Reading an antibody interface on a phage-associated protein

How does an antibody grip a surface that offers much exposed backbone and few large greasy side chains? That is the problem at this site on a putative phage-associated protein from Propionibacteriaceae, where glycine- and threonine-rich loops run beside helices. All the structures and outcomes here are model predictions, untested by experiment.

The target sequence: MVTPRDVADYIAGTGFTLTGEMQLQKLLYYVQAWSLAWDGSPVFDESIEAWTDGPVLRSIRHVDLTSLGHHVPTDLTQSQRATVDAVLRHYGNHGGKYLSGVTHGEKPWRQARQGLAADEPGSTPIDPATMMREYSTQAAQGRGPTRRATFTAADHDRADLLHRGARISRQWSRAMALLAR

The starting antibody Fv: VH: EVQLQESGPSLVKPSQTLSLTCSVTGDVNNGYSWSWIRKFPGNKLEYMGYIKGDGKIHYHPSLKSRISITRDTSKNQYYLQLNSVTTEDTATYYCARGLLDYWGQGTSVTVSS VL: DIVLTQSPATLSVTPGDSVSLSCRASQSIDRRLHWYQQKSHESPRLLIKYASLLESGIPSRFSGSGSGTDFTLSINSVETEDFGMYFCQQNYRKTPTFGGGTKLEIK

Co-folded model of the target and the binder:
């Protein structure tokens, strides 16, 4: 099972420059969120807590950003790597404070903060089912990131067909998206 | 998706400065590093340097005295300057993103008198 | 600088053969070794990252293995579209470097 640290190491390993812990925390939150929405399963098992400044993974608290990316895990599936890449494309131009604000307007964080004042400390776990519903709804509305087509190495014959078809389908999908603007 | 396109002169005289531009379009993300790589005749690749999302730059030590990599994030353009070129700098020059998952088409540069 | 030595320099094979390409690093680079293919008149294409992670869209006949100093790219049943140059590249330290390349050509 992949850990939040493994995902953080992978992010740093893509050549993406993290601007701070708050950004990392929110990017990891959205990796989990969109994995739930797209694949129906979490990337990692650690519970995400609704703190005053947004979703938090305790295991990532006080992480030394300069230590990330030295050991990149090989346990991430191709689908999980595609999810990380999509999250970086969509959210990665924003710093932690901006992303914190985005999470404050979404149901998963707000539901976990019910009964607390805006600045009141809290650590209630964010419900994965609420995450799945929220981000599936965003996807249905054409909001949020989009993911490159993926497949596993274990799908040898399928991989050959999907490789050829995915290249063509991606070109057509991008062309259609550009035309719809 | 992101598209990269190199542009600049195809012929430069020895001792002059080679200047190239990498134009980036599509899903541009300023958090990624952007790299310059060149391929010599004989199919040898050299990683020339990169600029990180925070603006920090790394150059190959052998080029450090004559290379400059800069950017204009408002135009989504990345620039390479190579001073005091010789015929040994004849190569195809590429820009690429991050872990080199996206490459430009490359631009051929000949250094000749 | 970390030197990557690729061998053999040239590999002549018949379509359908299975091949292995070697990349050896002058010091341990953990798993921070990546493989690229470059066909004539094309830009390089990332095949495998971190020694063994197959890039999206790359056929499963490509695989990678190794860690530390010794790395292998394997192609199971070479197809005619696979001929071209193959490069390894490391990003373990600030100065990334490429190997000298292996040319895969038709026998």
């Amino acid at each position: 099972m992949v850990t939040p640290r493994d995902v953080a190491d992978y992010i740093a390993g893509t050549g993406f420059t993290l601007t701070g812990e708050m950004q990392l925390q929110k990017l990891l939150y959205y990796v989990q969120a969109w994995s739930l929405a797209w694949d129906g399963s979490p990337v990692f098992d650690e519970s995400i807590e609704a703190w005053t400044d947004g979703p938090v993974l305790r295991s990532i608290r006080h992480v030394d950003l300069t230590s990330l990316g030295h050991h990149v895990p090989t346990d991430l599936t191709q689908s999980q790597r595609a999810t990380v890449d999509a999250v970086l494309r969509h959210y990665g131009n924003h710093g932690g404070k901006y992303l914190s604000g985005v999470t404050h307007g979404e149901k998963p964080w707000r539901q976990a903060r019910q009964g607390l004042a805006a600045d009141e400390p809290g650590s209630t776990p964010i419900d994965p089912a609420t995450m799945m519903r929220e981000y599936s709804t965003q996807a249905a509305q054409g909001r949020g990131p989009t993911r490159r087509a993926t497949f596993t190495a274990a799908d040898h014959d399928r991989a050959d067909l999907l490789h050829r078809g995915a290249r063509i389908s991606r070109q057509w999908s991008r062309a259609m998206a550009l035309l719809a603007r | 998706e992101v598209q990269l396109q190199e542009s600049g002169p195809s012929l430069v005289k020895p001792s002059q400065t080679l200047s190239l531009t990498c134009s980036v379009t599509g899903d541009v993300n300023n958090g990624y590093s952007w790299s310059w790589i060149r391929k010599f005749p004989g199919n040898k690749l050299e990683y020339m340097g990169y600029i990180k999302g925070d603006g920090k730059i790394h150059y190959h030590p052998s080029l450090k005295s004559r290379i400059s990599i800069t950017r204009d994030t408002s135009k989504n353009q990345y620039y390479l300057q190579l001073n005091s070129v010789t015929t040994e700098d004849t190569a195809t020059y590429y820009c690429a993103r991050g872990l080199l998952d996206y490459w430009g088409q490359g631009t051929s540069v000949t250094v000749s008198s | 600088d970390i030197v990557l030595t690729q061998s053999p320099a040239t590999l002549s094979v018949t379509p359908g053969d299975s091949v292995s390409l070697s990349c050896r690093a002058s010091q341990s680079i953990d798993r921070r070794l990546h493989w690229y293919q470059q066909k004539s008149h094309e830009s390089p294409r990332l095949l495998i990252k971190y020694a063994s992670l197959l890039e999206s869209g790359i056929p499963s006949r490509f695989s990678g293995s190794g860690s530390g100093t010794d790395f292998t790219l394997s192609i199971n049943s070479v197809e005619t579209e696979d001929f071209g140059m193959y490069f390894c590249q490391q990003n373990y330290r600030k100065t990334p470097t490429f190997g000298g390349g292996t040319k895969l050509e038709i026998k």

Numbering is sequential along each chain rather than by an antibody scheme. Antibody residues are marked heavy-chain or light-chain, and the rest belong to the target. Each mutant is made from the best design so far and compared with it.

1. Light-chain Y50, in CDR-L2, hydrogen-bonds to the backbone of G13 and packs against G13 and V72. Does swapping Y to L at position 50 do anything to binding? Yes, it is predicted to weaken it, so Y stays. Leucine rests against Y10, G13 and V72 but has no hydroxyl for the hydrogen bond, a likely cost. Heavy-chain S33 also loses its backbone bond with G15.

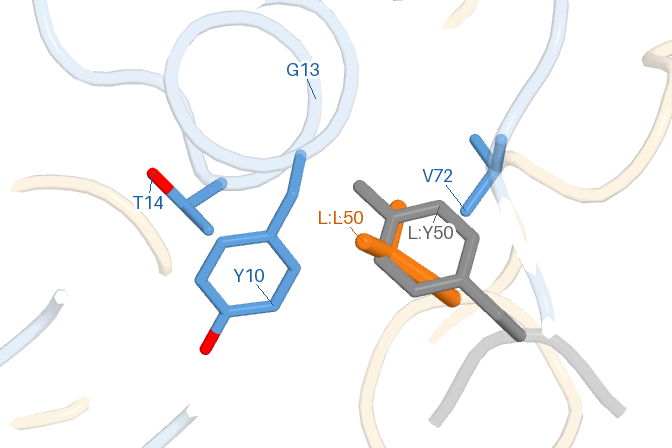
Light-chain Y to L at position 50 near Y10, G13, T14 and V72, with the old side chain gray, the new one orange and target residues blue. Dashes in these pictures mark polar contacts in a single prediction; the text goes by what most predictions agree on, which may be fewer bonds.

2. Heavy-chain Y32, in CDR-H1, lies against F16. With Y to R at position 32, is the antibody a weaker or stronger partner? Much weaker, the prediction suggests, and the swap is dropped. The model finds no convincing way to dock it. A flexible, charged side chain is probably a poor substitute for a ring beside phenylalanine.

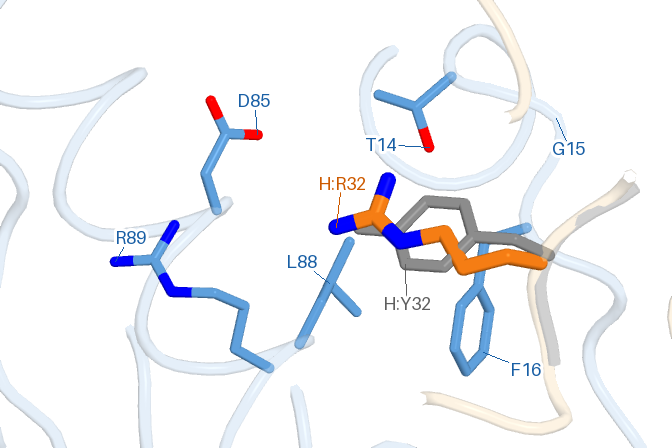
Heavy-chain Y to R at position 32, with F16, L88 and R89.

3. Neither heavy-chain L100 in CDR-H3 nor light-chain N91 in CDR-L3 keeps steady contact with the target. Is it true that L to F at heavy-chain position 100, together with N to D at light-chain position 91, would impair recognition? True, predicted recognition is badly impaired, and neither swap is kept. No reliable complex emerges. Added bulk or charge may disturb the loops, but the two effects cannot be separated.

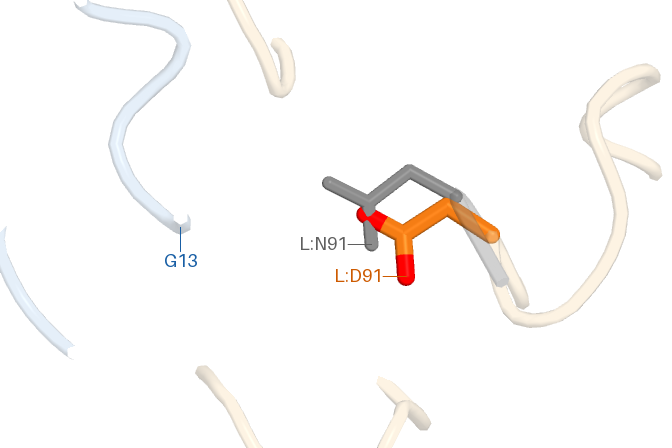
Light-chain N to D at position 91, with G13.

4. Return to light-chain Y50 and its hold on G13 and V72. Would Y to P at position 50 make a stronger or weaker candidate? Far weaker, by prediction, so Y remains. The binding arrangement becomes uncertain. Like leucine, proline lacks the hydroxyl, and its rigid ring may also distort the loop.

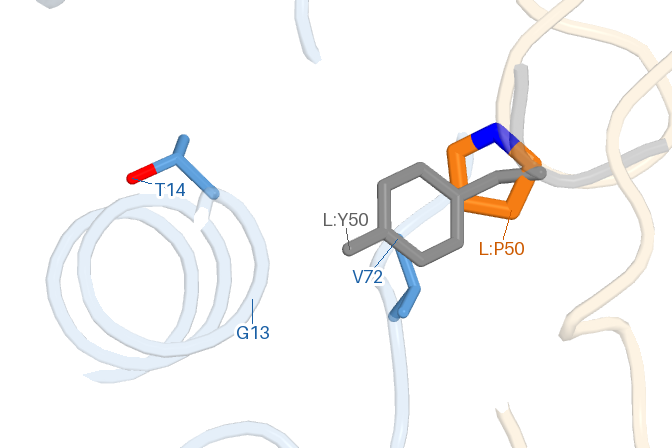
Light-chain Y to P at position 50, with G13, T14 and V72.

5. Heavy-chain G31, in CDR-H1, makes a backbone-to-backbone hydrogen bond with T17. True or false, G to R at position 31 makes a weaker binder? False, predicted binding becomes much stronger, and this is now the best design so far. Arginine keeps that bond, lies along F16, T17 and T19, and adds a side-chain hydrogen bond to the backbone of T17. Its long stem and donor-rich tip seem well suited to an exposed loop.

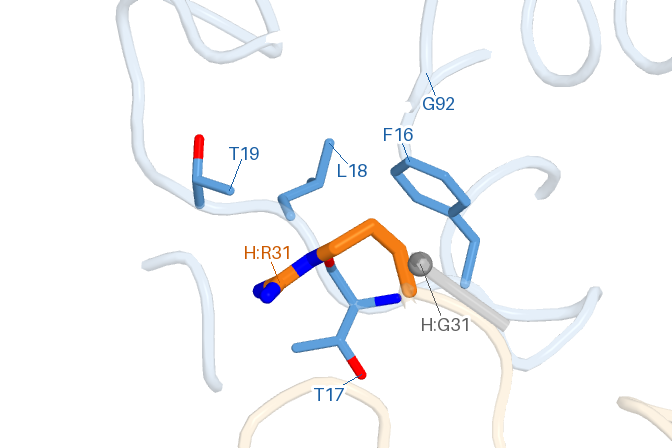
Heavy-chain G to R at position 31, with F16, T17, L18 and T19.

6. Light-chain R31, in CDR-L1, rests against T74. Does R to P at position 31 of this chain affect binding? Yes, it weakens it greatly in the model, so R stays. Proline touches V72 instead. That small exchange hardly explains so large a loss, though proline may bend a loop whose neighboring residues also bond to the target.

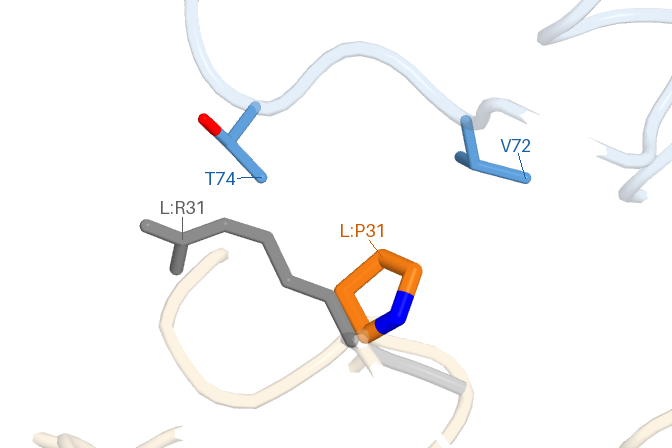
Light-chain R to P at position 31, with V72 and T74.

7. Heavy-chain R31 grips the loop around T17, while heavy-chain K56 in CDR-H2 has no lasting target contact. Is a mutant with R to G at position 31 and K to D at position 56 a weaker or stronger partner? Much weaker, the model suggests, and both swaps are discarded. It has no dependable docked structure. Losing the arginine contacts plausibly hurts, but this mutant cannot divide the blame between that and the charge reversal.

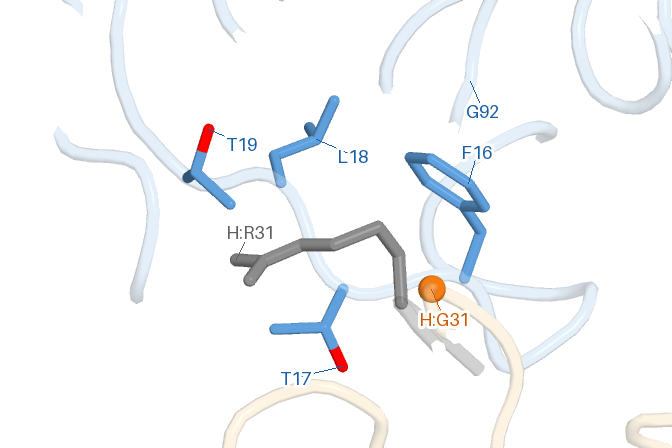
Heavy-chain R to G at position 31, with F16, T17, L18 and T19.

8. Heavy-chain R31 covers F16, T17 and T19 and hydrogen-bonds to the backbone of T17. Would R to Y at position 31 impair recognition? Yes, recognition is predicted to suffer, so R is retained. Tyrosine keeps the backbone pairing with T17, touches F16 and T19, and reaches G92, N93 and H94. However, its side chain does not bond to the backbone of T17, which may matter more than the wider packing.

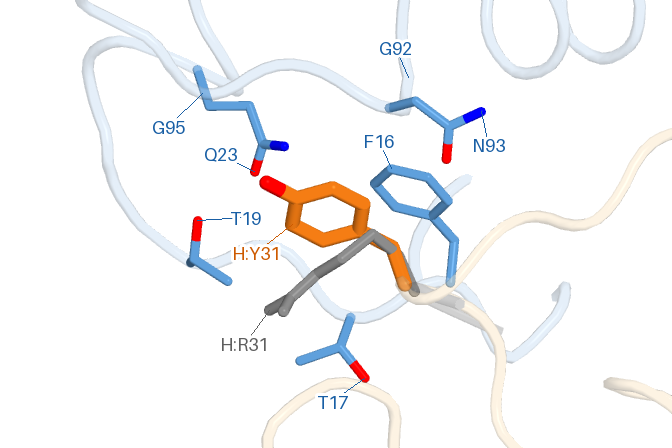
Heavy-chain R to Y at position 31, with F16, T17, T19, G92 and N93.

9. Light-chain S56, in CDR-L2, now only grazes Q78 and R148, and light-chain R93, in CDR-L3, has no steady contact. Would S to N at position 56 with R to Q at position 93 make a stronger or weaker candidate? Stronger, by prediction, and both swaps enter the best design so far. Light-chain N56 hydrogen-bonds to Q78, while light-chain Q93 still makes no stable contact. The new bond is a plausible cause, though this mutant alone cannot assign credit.

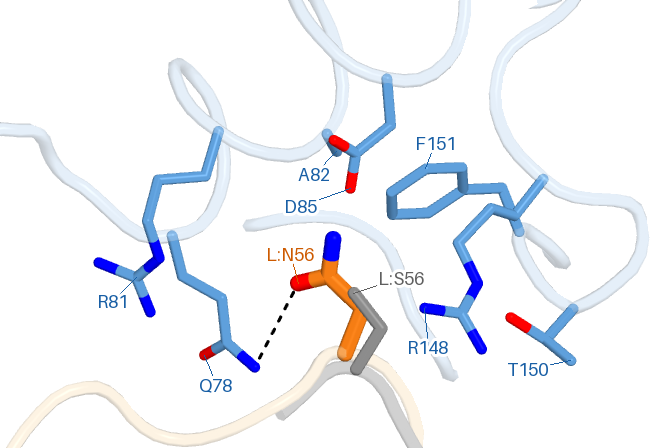
Light-chain S to N at position 56, with Q78, R148 and T150.

10. Heavy-chain G98, in CDR-H3, just brushes T14 and G15. True or false, G to H at position 98 weakens binding? True, modelled binding becomes far weaker, so G stays. Histidine packs against G15, but heavy-chain L99 loses its backbone bond with T14 and light-chain Y50 stops packing on G13. Despite new bonds elsewhere, the ring probably crowds a close backbone approach.

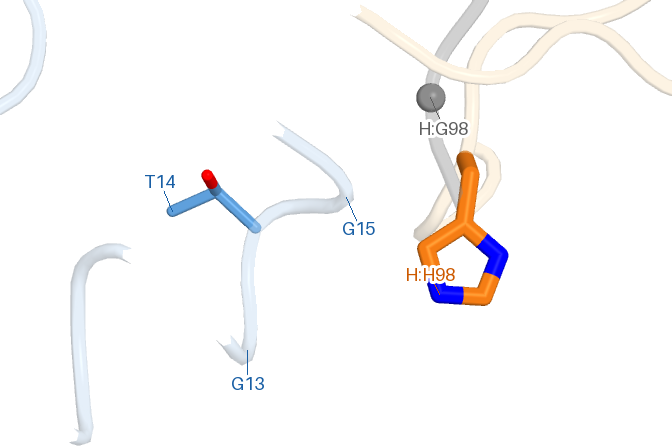
Heavy-chain G to H at position 98, with G13, T14 and G15.

11. Light-chain N56 hydrogen-bonds to Q78. Does N to S at position 56, with light-chain Q93 left in place, do anything to binding? Yes, it is expected to weaken it, so N is kept. Serine merely skims Q78, A82 and T150. This isolates a contribution from asparagine, whose longer amide side chain apparently reaches a partner that serine cannot hold.

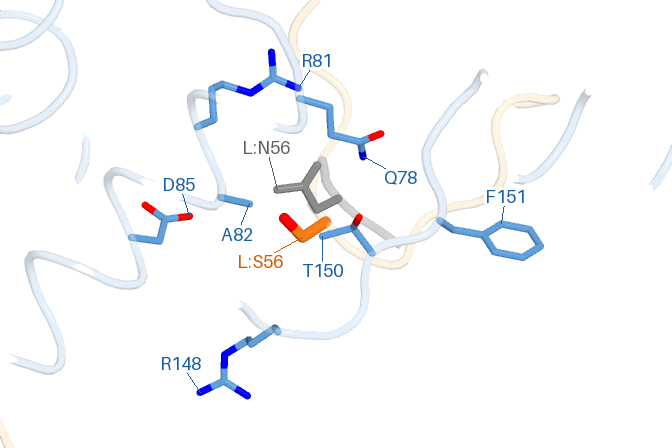
Light-chain N to S at position 56, with Q78, A82 and T150.

12. Light-chain L53, in CDR-L2, nestles against T74 and R81. Does L to Y at position 53 give a weaker or stronger partner? Weaker, the prediction indicates, and L stays. Tyrosine keeps both contacts and adds hydrogen bonds to the backbones of P73 and T74. The contacts do not explain the loss, a reminder that extra hydrogen bonds need not improve a design.

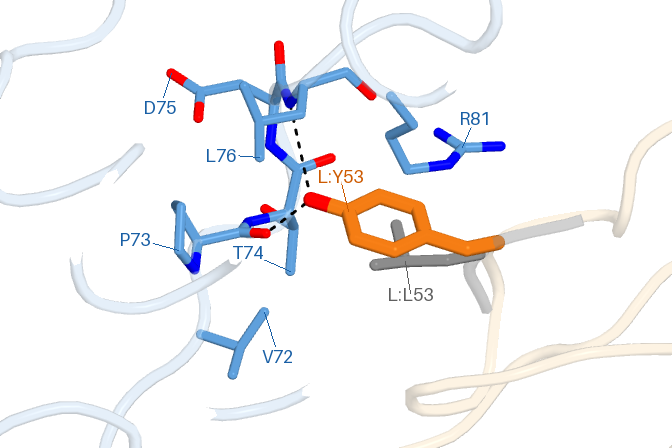
Light-chain L to Y at position 53, with P73, T74 and R81.

13. Heavy-chain L99, in CDR-H3, pairs its backbone with that of T14. Is it true that L to Y at position 99 would impair recognition? True, and severely so in the model, so L remains. Tyrosine packs against G13 and T14 and bonds to the backbone of G13, but the pairing with T14 is gone and the antibody shifts on the target. The larger ring probably does not fit the original arrangement.

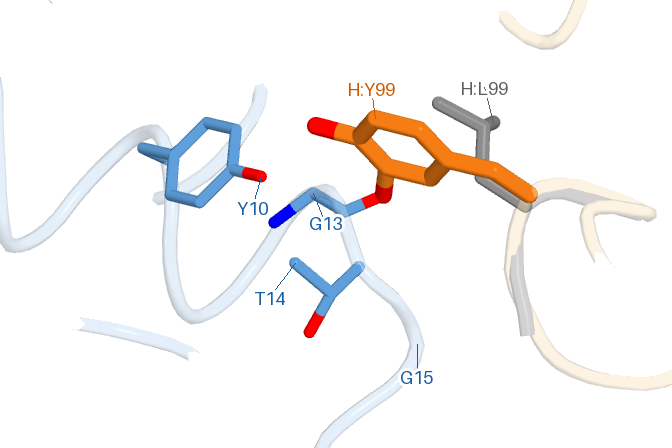
Heavy-chain L to Y at position 99, with Y10, G13, T14 and G15, and the old binder overlaid on the new pose.

14. Heavy-chain W34, in CDR-H1, makes no steady contact with the target. Would W to M at position 34 make a stronger or weaker candidate? Stronger, according to the model, and it becomes the best design so far. Methionine makes no steady contact either, so the interface offers no direct explanation. It may help the neighboring loop residues settle into place.

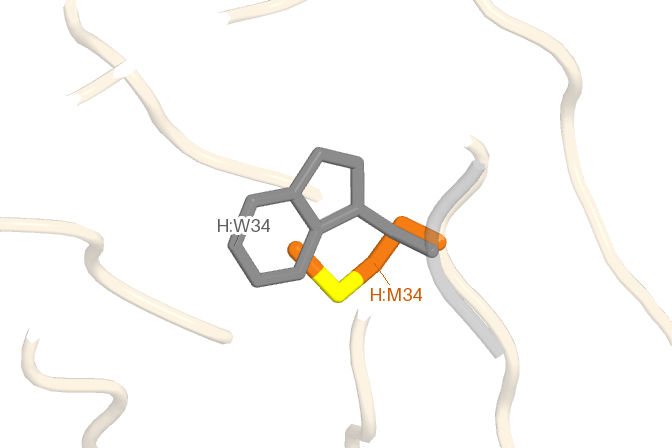
Heavy-chain W to M at position 34, with no target residue near enough to draw.

15. Heavy-chain R31 packs along F16, T17 and T19 and now bonds to the backbones of both T17 and L18. True or false, R to G at position 31, on its own, makes a weaker binder? True, predicted binding weakens, and R is kept. Glycine preserves only the backbone pairing with T17, supporting the inference that the arginine side chain itself contributes.

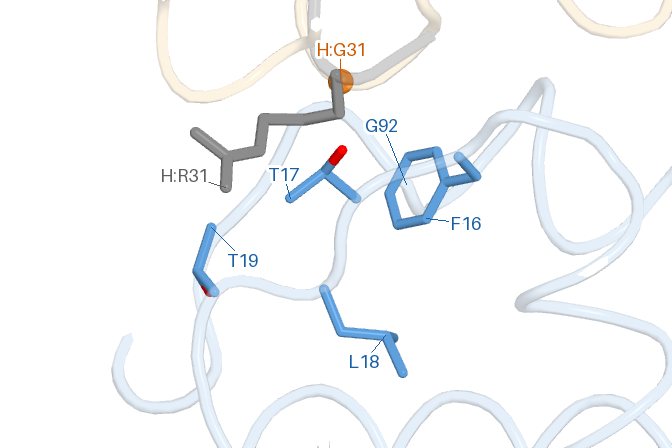
Heavy-chain R to G at position 31, with F16, T17, L18 and T19.

The best design overall is mutant 14. It carries heavy-chain G to R at position 31 and W to M at position 34, plus light-chain S to N at position 56 and R to Q at position 93. Its interface is modelled with confidence, and it is predicted to bind far better than the starting antibody.

The final sequence: VH: EVQLQESGPSLVKPSQTLSLTCSVTGDVNNRYSMSWIRKFPGNKLEYMGYIKGDGKIHYHPSLKSRISITRDTSKNQYYLQLNSVTTEDTATYYCARGLLDYWGQGTSVTVSS VL: DIVLTQSPATLSVTPGDSVSLSCRASQSIDRRLHWYQQKSHESPRLLIKYASLLENGIPSRFSGSGSGTDFTLSINSVETEDFGMYFCQQNYQKTPTFGGGTKLEIK

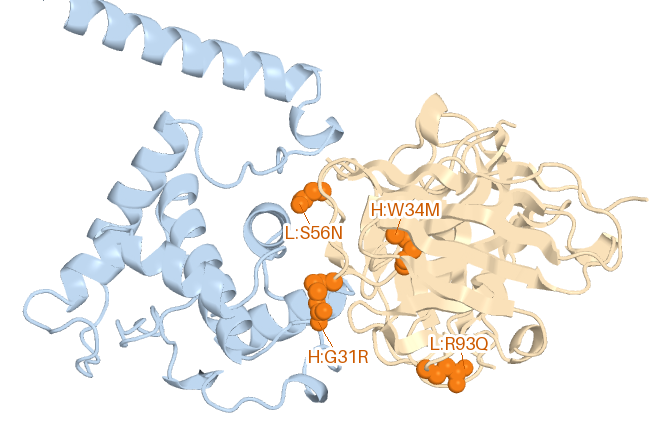
The final complex, with the target pale blue, the antibody pale orange and the side chains that differ from the start as orange spheres.

What does this target want? The predictions favor a close fit to its backbone from G13 to L18. On the heavy chain, that means arginine at 31 for packing and hydrogen bonds, an aromatic Y32 against F16, and the backbones of S33 and L99 paired with G15 and T14. They also favor tiny G98 and, away from the contact surface, methionine over tryptophan at 34.

On the light chain, they favor Y50 with its hydroxyl on the G13 backbone, R31 by T74, leucine at 53 against T74 and R81, and an amide at 56 within reach of Q78. They argue against proline at light-chain 31 or 50, arginine at heavy-chain 32, and bulky rings at heavy-chain 98 or 99, where new contacts come at the cost of the backbone bond with T14.